Biochemist: Which surface does this minibinder cover? Its target is an ArnR1-like winged helix-turn-helix domain-containing protein from the TACK group.

The target sequence is: MTSKMSSSKPDLYVVARIIKSLKEKNNVNKTSLATSTGLAYDKLIKYLDWMSKKGFIIFDDNCSVVLTEKGSEAYDELVRWIMKHVGQLKFPRLRAKT

The 82-residue starting binder is: MSAAERKRLRRIARRFLRRFQRAYRRSESDEEALRAFRRMRRAVKKGTPAGRIKISAIRVFLRFMMGLSEEEIEAFEAEAEQ

Predicted starting complex, target first:
């Protein structure tokens, strides 16, 4: 049983990308979330497990990923803070095709 | 505030957050991470724009990467100010 991301802790910008995607969509399943965030599915699953344990998300009966109140507050504060003070969210999407 | 000062403060914020992420990633436990964060918090120069940004970065990291409640963050701040 692998209980954590043993080689590194979660990246703040990746967490912010996941929260942003969840805030912008309703009834997001894991597959579409992997696509929209540009994460490999296994990496996304590890992040979602971590986020669930920290209280940012829950999974409903339709296999959707849903933000909690804490997760929704995280969007307003974390994403806004990054944009204001850092200026960008880094999204490792498939932009490198060029 | 001027565009030049905003750009300088953004650079400071990015570098400070990167240091925070590195300390977090090197830690083996939440308690080890919190000890490192407390040391970094105590080193922040109060009463400056850069210091305020660093303090807010710490609070953001504690809340969203460590999952601390507002009460736990207040306790962290109180301990760092001893």
């Amino acid at each position: 049983m692998t209980s954590k991301m043993s080689s590194s802790k979660p990246d703040l910008y990746v967490v912010a990308r996941i929260i942003k995607s969840l805030k912008e969509k309703n009834n997001v399943n894991k597959t579409s979330l992997a696509t929209s965030t540009g994460l490999a599915y296994d990496k996304l699953i590890k992040y979602l497990d971590w986020m669930s344990k920290k209280g940012f998300i829950i999974f409903d009966d339709n296999c959707s990923v849903v933000l909690t109140e804490k997760g929704s507050e995280a969007y307003d504060e974390l994403v806004r803070w990054i944009m204001k003070h850092v200026g960008q969210l880094k999204f490792p999407r498939l932009r490198a095709k060029t | 505030m001027s565009a030049a000062e905003r750009k300088r403060l953004r650079r400071i914020a990015r570098r400070f957050l990167r240091r925070f992420q590195r300390a977090y990633r090197r830690s083996e436990s939440d308690e080890e991470a919190l000890r490192a964060f407390r040391r970094m918090r105590r080193a922040v120069k109060k009463g400056t724009p850069a210091g305020r940004i660093k303090i807010s970065a710490i609070r953001v990291f504690l809340r969203f990467m460590m999952g601390l409640s507002e009460e736990e963050i207040e306790a962290f701040e109180a301990e760092a100010e001893q």

Structural biologist: Binder helices 1 and 3 cover a largely helical surface, where the target's Leu12, Trp50, Leu78 and Trp81 lie among charged residues such as Lys9, Glu77 and Lys90. Every structure and outcome here is a computed prediction, with no laboratory measurement behind it. Each round alters the best design so far, the template.

Biochemist: What does L17F/I53E do?

Structural biologist: The pair is predicted to bind much more weakly. In the template, binder Leu17 rests against the target's Leu12, Tyr13 and Trp81, and binder Ile53 against target His85. The variant cannot be placed reliably, so its contacts are unknown, and neither change can be blamed alone.

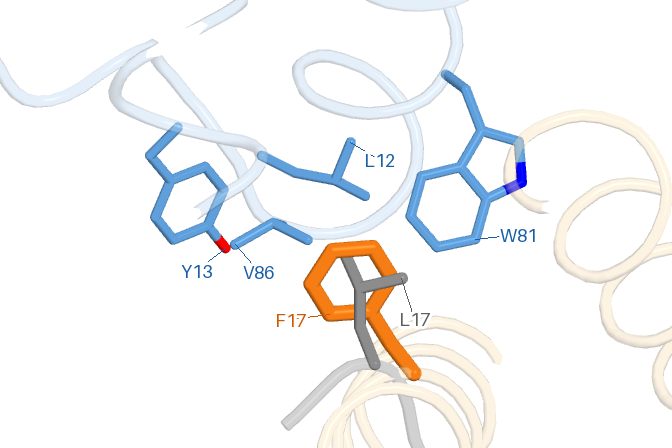
L17F, with the old side chain in gray, the new in orange, and target Leu12, Tyr13, Trp81 and Val86 in blue. Here and below, any dashes link polar atoms that lie close in one sampled model; the text follows the consensus of the predictions, so the two can differ.

Biochemist: And L9F, in helix 1?

Structural biologist: Predicted binding is about the same, so the template stays. Leucine and phenylalanine both only graze target His85.

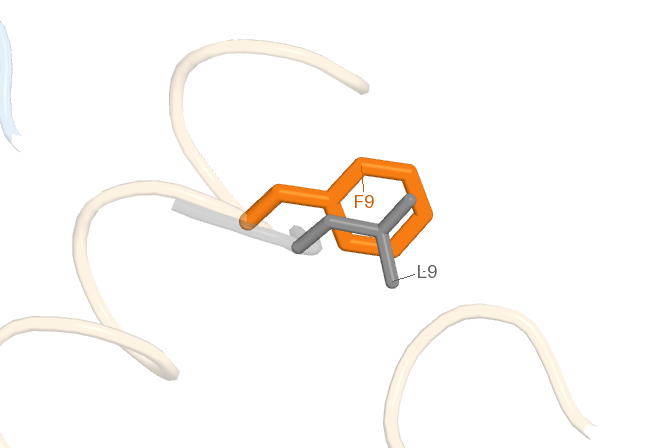
L9F, with no target residue near enough to draw.

Biochemist: What about F64R, in helix 3?

Structural biologist: It makes little predicted difference and is not kept. Binder Phe64 lies against the target's Phe56, Ala74, Glu77 and Leu78. Arginine gives up Phe56 and Leu78, but reaches target Glu73 and forms a salt bridge with Glu77, which may offset the lost hydrophobic contact.

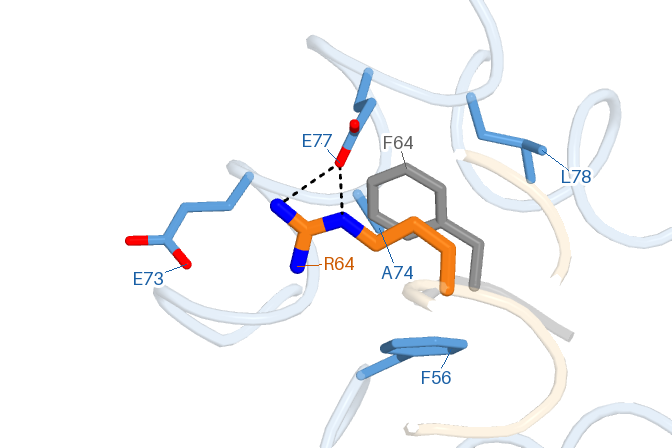
F64R beside target Phe56, Glu73, Ala74, Glu77 and Leu78.

Biochemist: How does R18D fare?

Structural biologist: It is predicted to bind much more tightly and becomes the template. Arg18, in binder helix 1, has no stable target contact, and aspartate only brushes target Tyr13, while binder Ser27 gains a backbone hydrogen bond to target Lys9. That hardly explains so large a gain. Possibly a negative charge suits the neighborhood of target Lys90 better than a positive one.

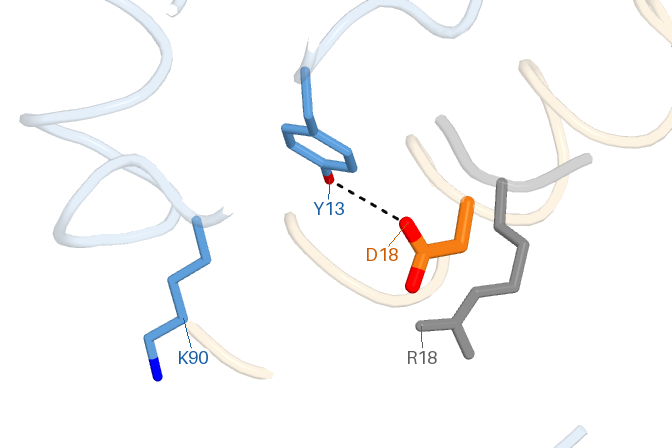
R18D with target Tyr13 and Lys90.

Biochemist: What happens with I53Q, in helix 3?

Structural biologist: This variant is predicted to bind more weakly. Binder Ile53 now touches both Trp81 and His85 of the target. Glutamine stays against His85 and hydrogen-bonds to its backbone, but leaves Trp81, and binder Phe64 loses target Glu73. The polar bond seems a poor exchange for nonpolar contact with the tryptophan.

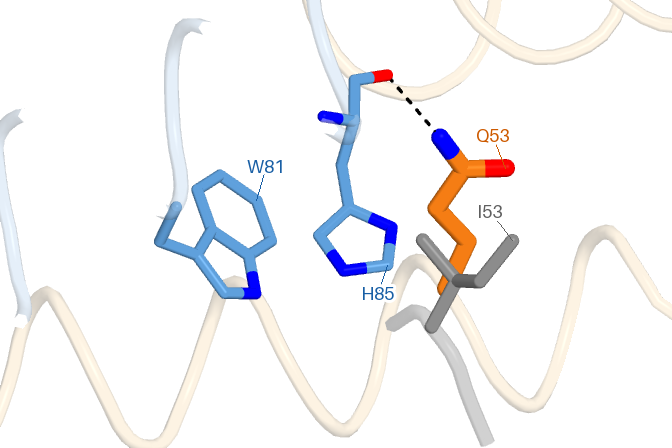
I53Q next to target Trp81 and His85.

Biochemist: And F20L/V44I?

Structural biologist: The pair is predicted to bind more tightly, and both changes carry forward. Neither binder position, 20 in helix 1 or 44 in a loop, contacts the target consistently before or after. Elsewhere, binder Arg14 meets target Lys90, and binder Gln21 gains a hydrogen bond to the backbone of target Pro10. Altered packing within the binder may settle helix 1, though the two contributions cannot be separated.

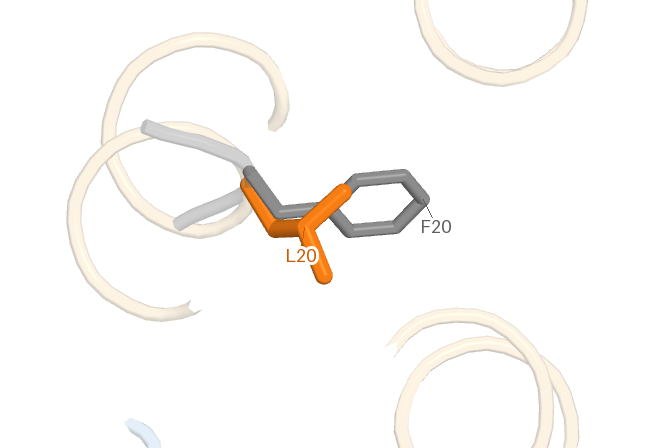
F20L, without any target residue close enough to show.

Biochemist: What comes of A13R/V60A?

Structural biologist: That design is predicted to bind far more weakly. Arginine keeps binder Ala13's contact with target His85 and adds a hydrogen bond to its backbone. Binder Val60 sits against target Leu78 and Trp81, whereas alanine merely skims target Glu77 and Leu78. Binder Leu17 also loses Trp81, and binder Arg14 loses target Lys90. A hydrophobic gap, crowding by arginine, or both could be responsible.

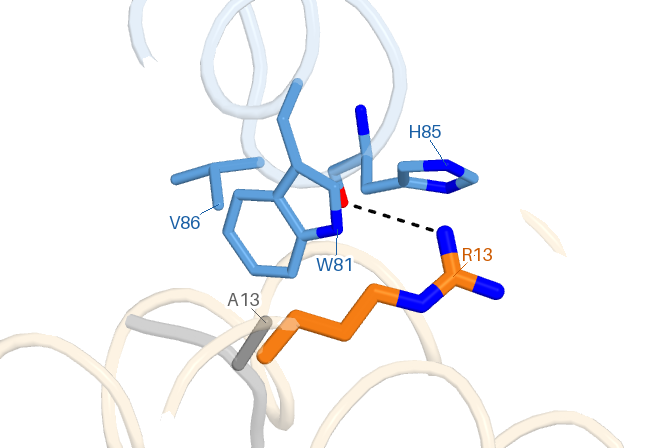
A13R near target Trp81, His85 and Val86.

Biochemist: What does F64Y give?

Structural biologist: Essentially the same predicted binding, so phenylalanine stays. Tyrosine preserves the ring's contacts and hydrogen-bonds to target Glu77, perhaps only repaying the cost of taking those polar groups out of water.

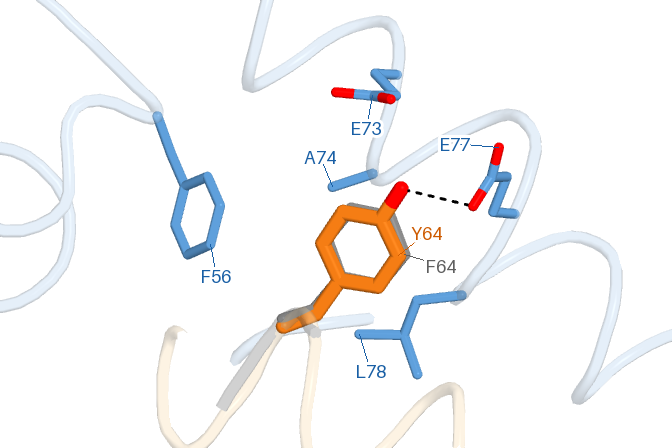
F64Y among target Phe56, Glu73, Ala74, Glu77 and Leu78.

Biochemist: How about Q21N, in helix 1?

Structural biologist: With asparagine the binder is predicted to bind more tightly, making this the template. Binder Gln21 hydrogen-bonds to the backbone of target Pro10 and Leu12. Asparagine, one carbon shorter, keeps the Leu12 bond, nestles against that residue and trades the Pro10 bond for one to target Asp11. Binder Ser27 loses its bond to target Lys9, but binder Leu17 reaches target Ile82, and binder Arg25 meets Pro10 and Asp11. The shorter amide may let the helix fit more snugly.

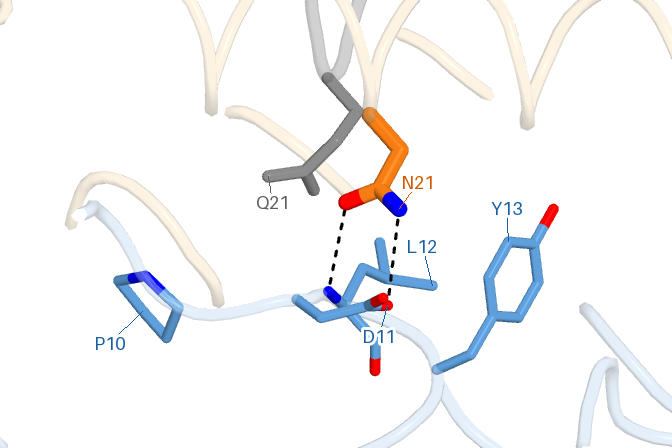
Q21N alongside target Pro10, Asp11, Leu12 and Tyr13.

Biochemist: And D30S, in helix 2?

Structural biologist: The prediction hardly moves, and the template stands. Serine loses the aspartate's salt bridge to target Lys9. Hydrogen bonds appear from binder Ser27 to Lys9 and from binder Arg10 to the backbone of target Lys84, and may compensate.

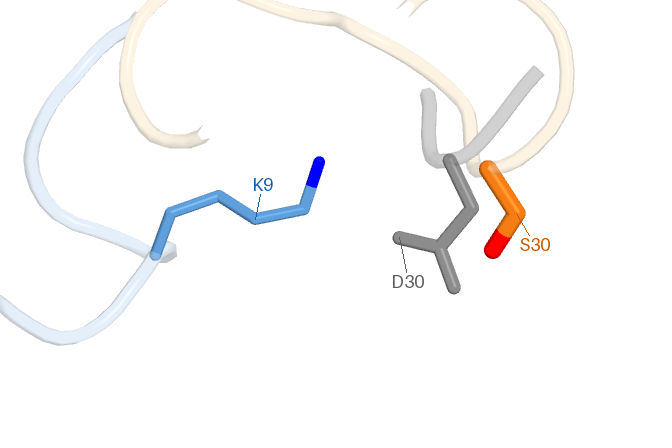
D30S with target Lys9.

Biochemist: What is the effect of R14L/R63K?

Structural biologist: Predicted binding is similar, and neither is kept. Leucine retains binder Arg14's contact with target Val86, shedding both the packing and the like-charge encounter with target Lys90. Binder Asp18 settles against target Tyr13. At binder position 63, lysine preserves the salt bridges to target Glu73 and Glu77.

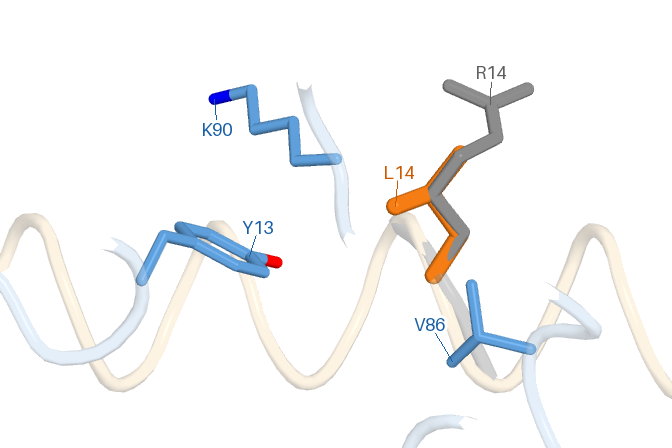
R14L near target Tyr13, Val86 and Lys90.

Biochemist: How does F64Y fare on the current template?

Structural biologist: It is again predicted to bind about equally and is set aside. The ring contacts persist, and the hydroxyl's bond to target Glu77 brings no evident advantage.

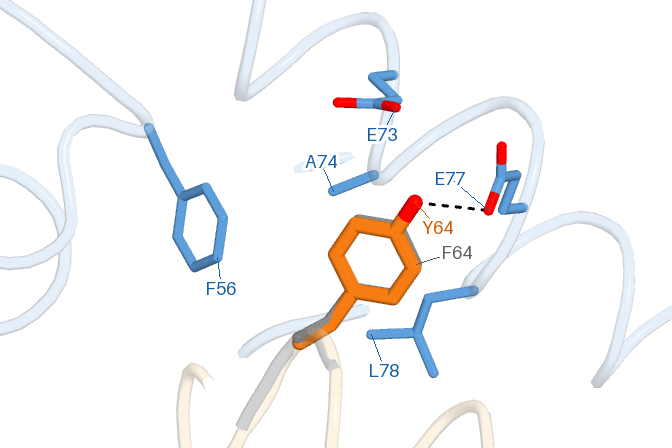
F64Y facing target Phe56, Glu73, Ala74, Glu77 and Leu78.

Biochemist: And R63K alone?

Structural biologist: Predicted binding holds level, so arginine remains. Either side chain bridges from helix 3 to target Glu73 and Glu77, suggesting that this acidic pair accepts either form of positive charge.

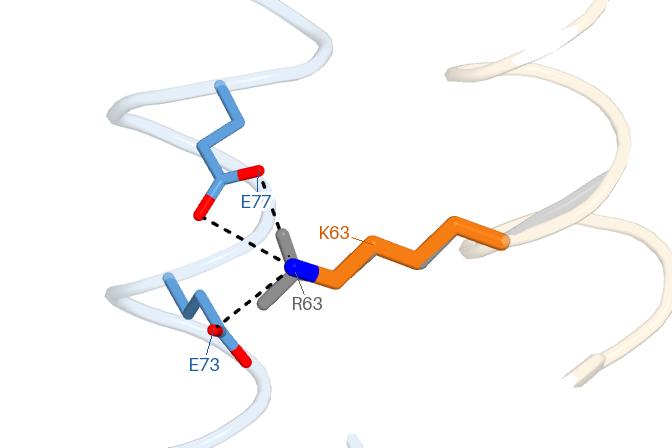
R63K opposite target Glu73 and Glu77.

Biochemist: What about R25K, in helix 1?

Structural biologist: This round leaves predicted binding, and the template, as they are. Binder Arg25 hydrogen-bonds to the backbone of target Lys9, lies against target Pro10 and Asp11, and forms a salt bridge with the latter. Lysine keeps only the Asp11 contacts, which appear to suffice.

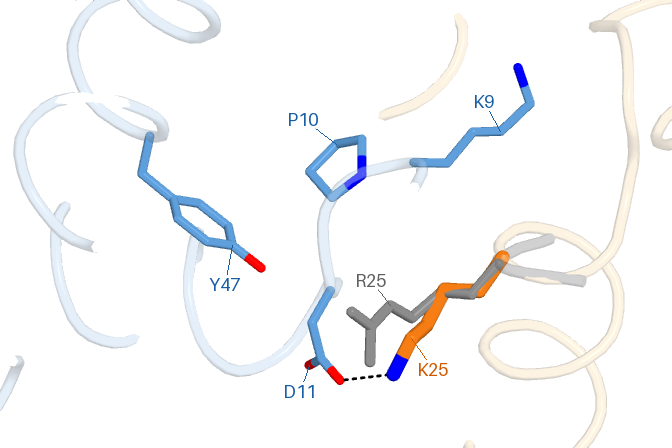
R25K with target Lys9, Pro10, Asp11 and Tyr47.

Biochemist: What does R14E do?

Structural biologist: No appreciable shift is predicted, and it is not adopted. Glutamate still touches target Val86 and Lys90, and turns the like-charge pairing with Lys90 into a salt bridge. Since arginine, glutamate and the leucine variant fare alike, charge seems to matter little here.

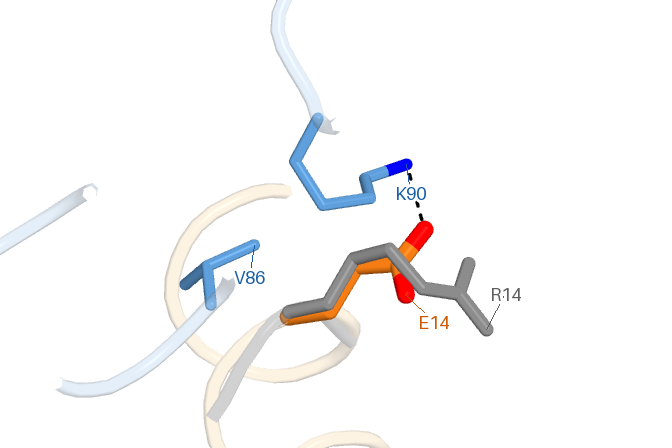
R14E beside target Val86 and Lys90.

Biochemist: And R25D/M65G?

Structural biologist: That combination is predicted to bind much more weakly. Met65, in binder helix 3, fits against the target's Pro10, Leu12, Val15 and Trp50, a patch that glycine scarcely reaches. Aspartate at binder position 25 forfeits the salt bridge to target Asp11 and only grazes target Lys9. Neighbors suffer too, with binder Asn21 losing its bond to Leu12 and binder Tyr24 its contact with Pro10. Either the emptied patch or the reversed charge could contribute.

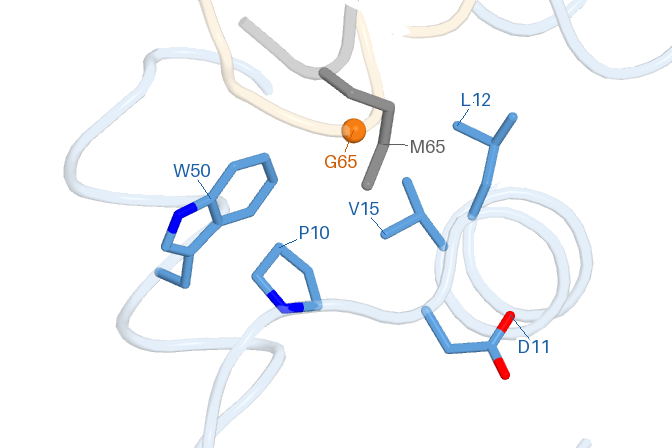
M65G by target Pro10, Asp11, Leu12, Val15 and Trp50.

Biochemist: How does I53W turn out?

Structural biologist: It is predicted to bind more weakly. Tryptophan keeps target Trp81 and His85 and adds target Val86, but binder Ala13 loses His85 and binder Ser56 loses its hydrogen bond to Trp81. The bulky ring may displace its neighbors. Taken with glutamine, this suggests a site suited to a moderately sized hydrophobic residue.

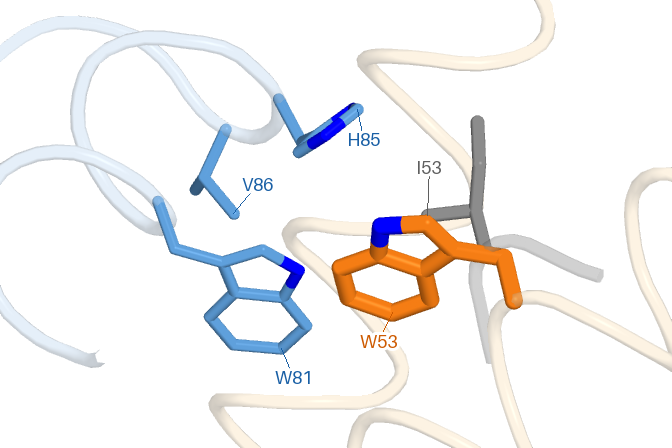
I53W against target Trp81, His85 and Val86.

Biochemist: What about L9Y/M65F?

Structural biologist: The pair is predicted to bind more weakly than the template. Tyrosine, like leucine, only brushes target His85. Of binder Met65's partners, phenylalanine keeps just target Leu12. Contacts shift elsewhere: binder Tyr24 gains target Trp50, for example, while binder Arg63 loses target Glu73 and binder Phe64 loses target Phe56. A rigid ring may fit less well than flexible methionine, although this round does not isolate it.

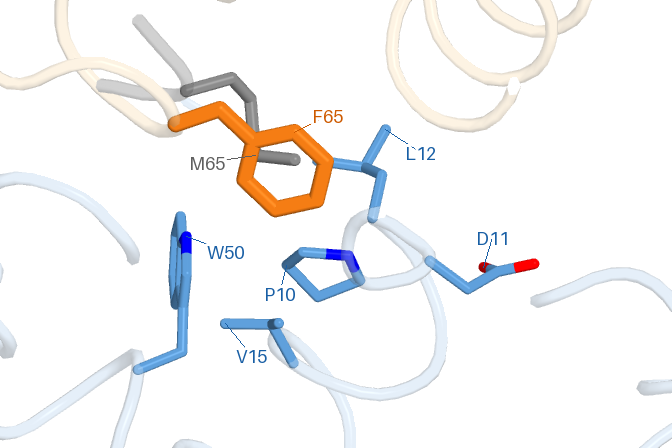
M65F near target Pro10, Asp11, Leu12, Val15 and Trp50.

Biochemist: Which design ranks highest overall?

Structural biologist: The one carrying R18D/F20L/Q21N/V44I, which is predicted to bind much more tightly than the start. In its confidently modelled interface, binder Asp18 hydrogen-bonds to target Tyr13 and forms a salt bridge with target Lys90.

Its sequence is: MSAAERKRLRRIARRFLDRLNRAYRRSESDEEALRAFRRMRRAIKKGTPAGRIKISAIRVFLRFMMGLSEEEIEAFEAEAEQ

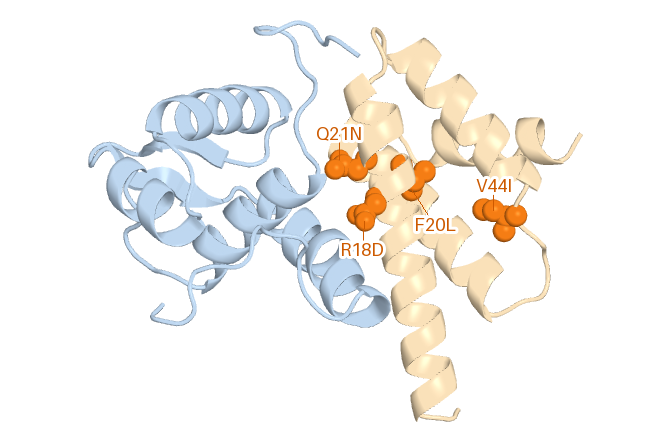
The whole final complex, with the target pale blue, the binder pale orange and side chains that differ from the start as orange spheres.

Biochemist: So what does this target want from a binder?

Structural biologist: The predictions favor a well-fitted hydrophobic center: binder Leu17, Ile53 and Val60 around target Trp81, and binder Met65 against target Leu12, Val15 and Trp50. Along binder helix 1, they favor aspartate at 18 and the short amide of asparagine at 21, with binder Leu20 and Ile44 helpful as a pair away from the interface. Arginine or lysine serves at binder positions 25 and 63, opposite the target's acidic residues, while 9, 14, 30 and 64 tolerate some variety.

They disfavor polar or oversized residues at binder position 53. Paired changes also argue, less directly, against enlarging 13 or 17, shrinking 60, making 25 acidic, or putting glycine or phenylalanine at 65. An extra hydrogen bond or salt bridge alone is no assurance of tighter predicted binding.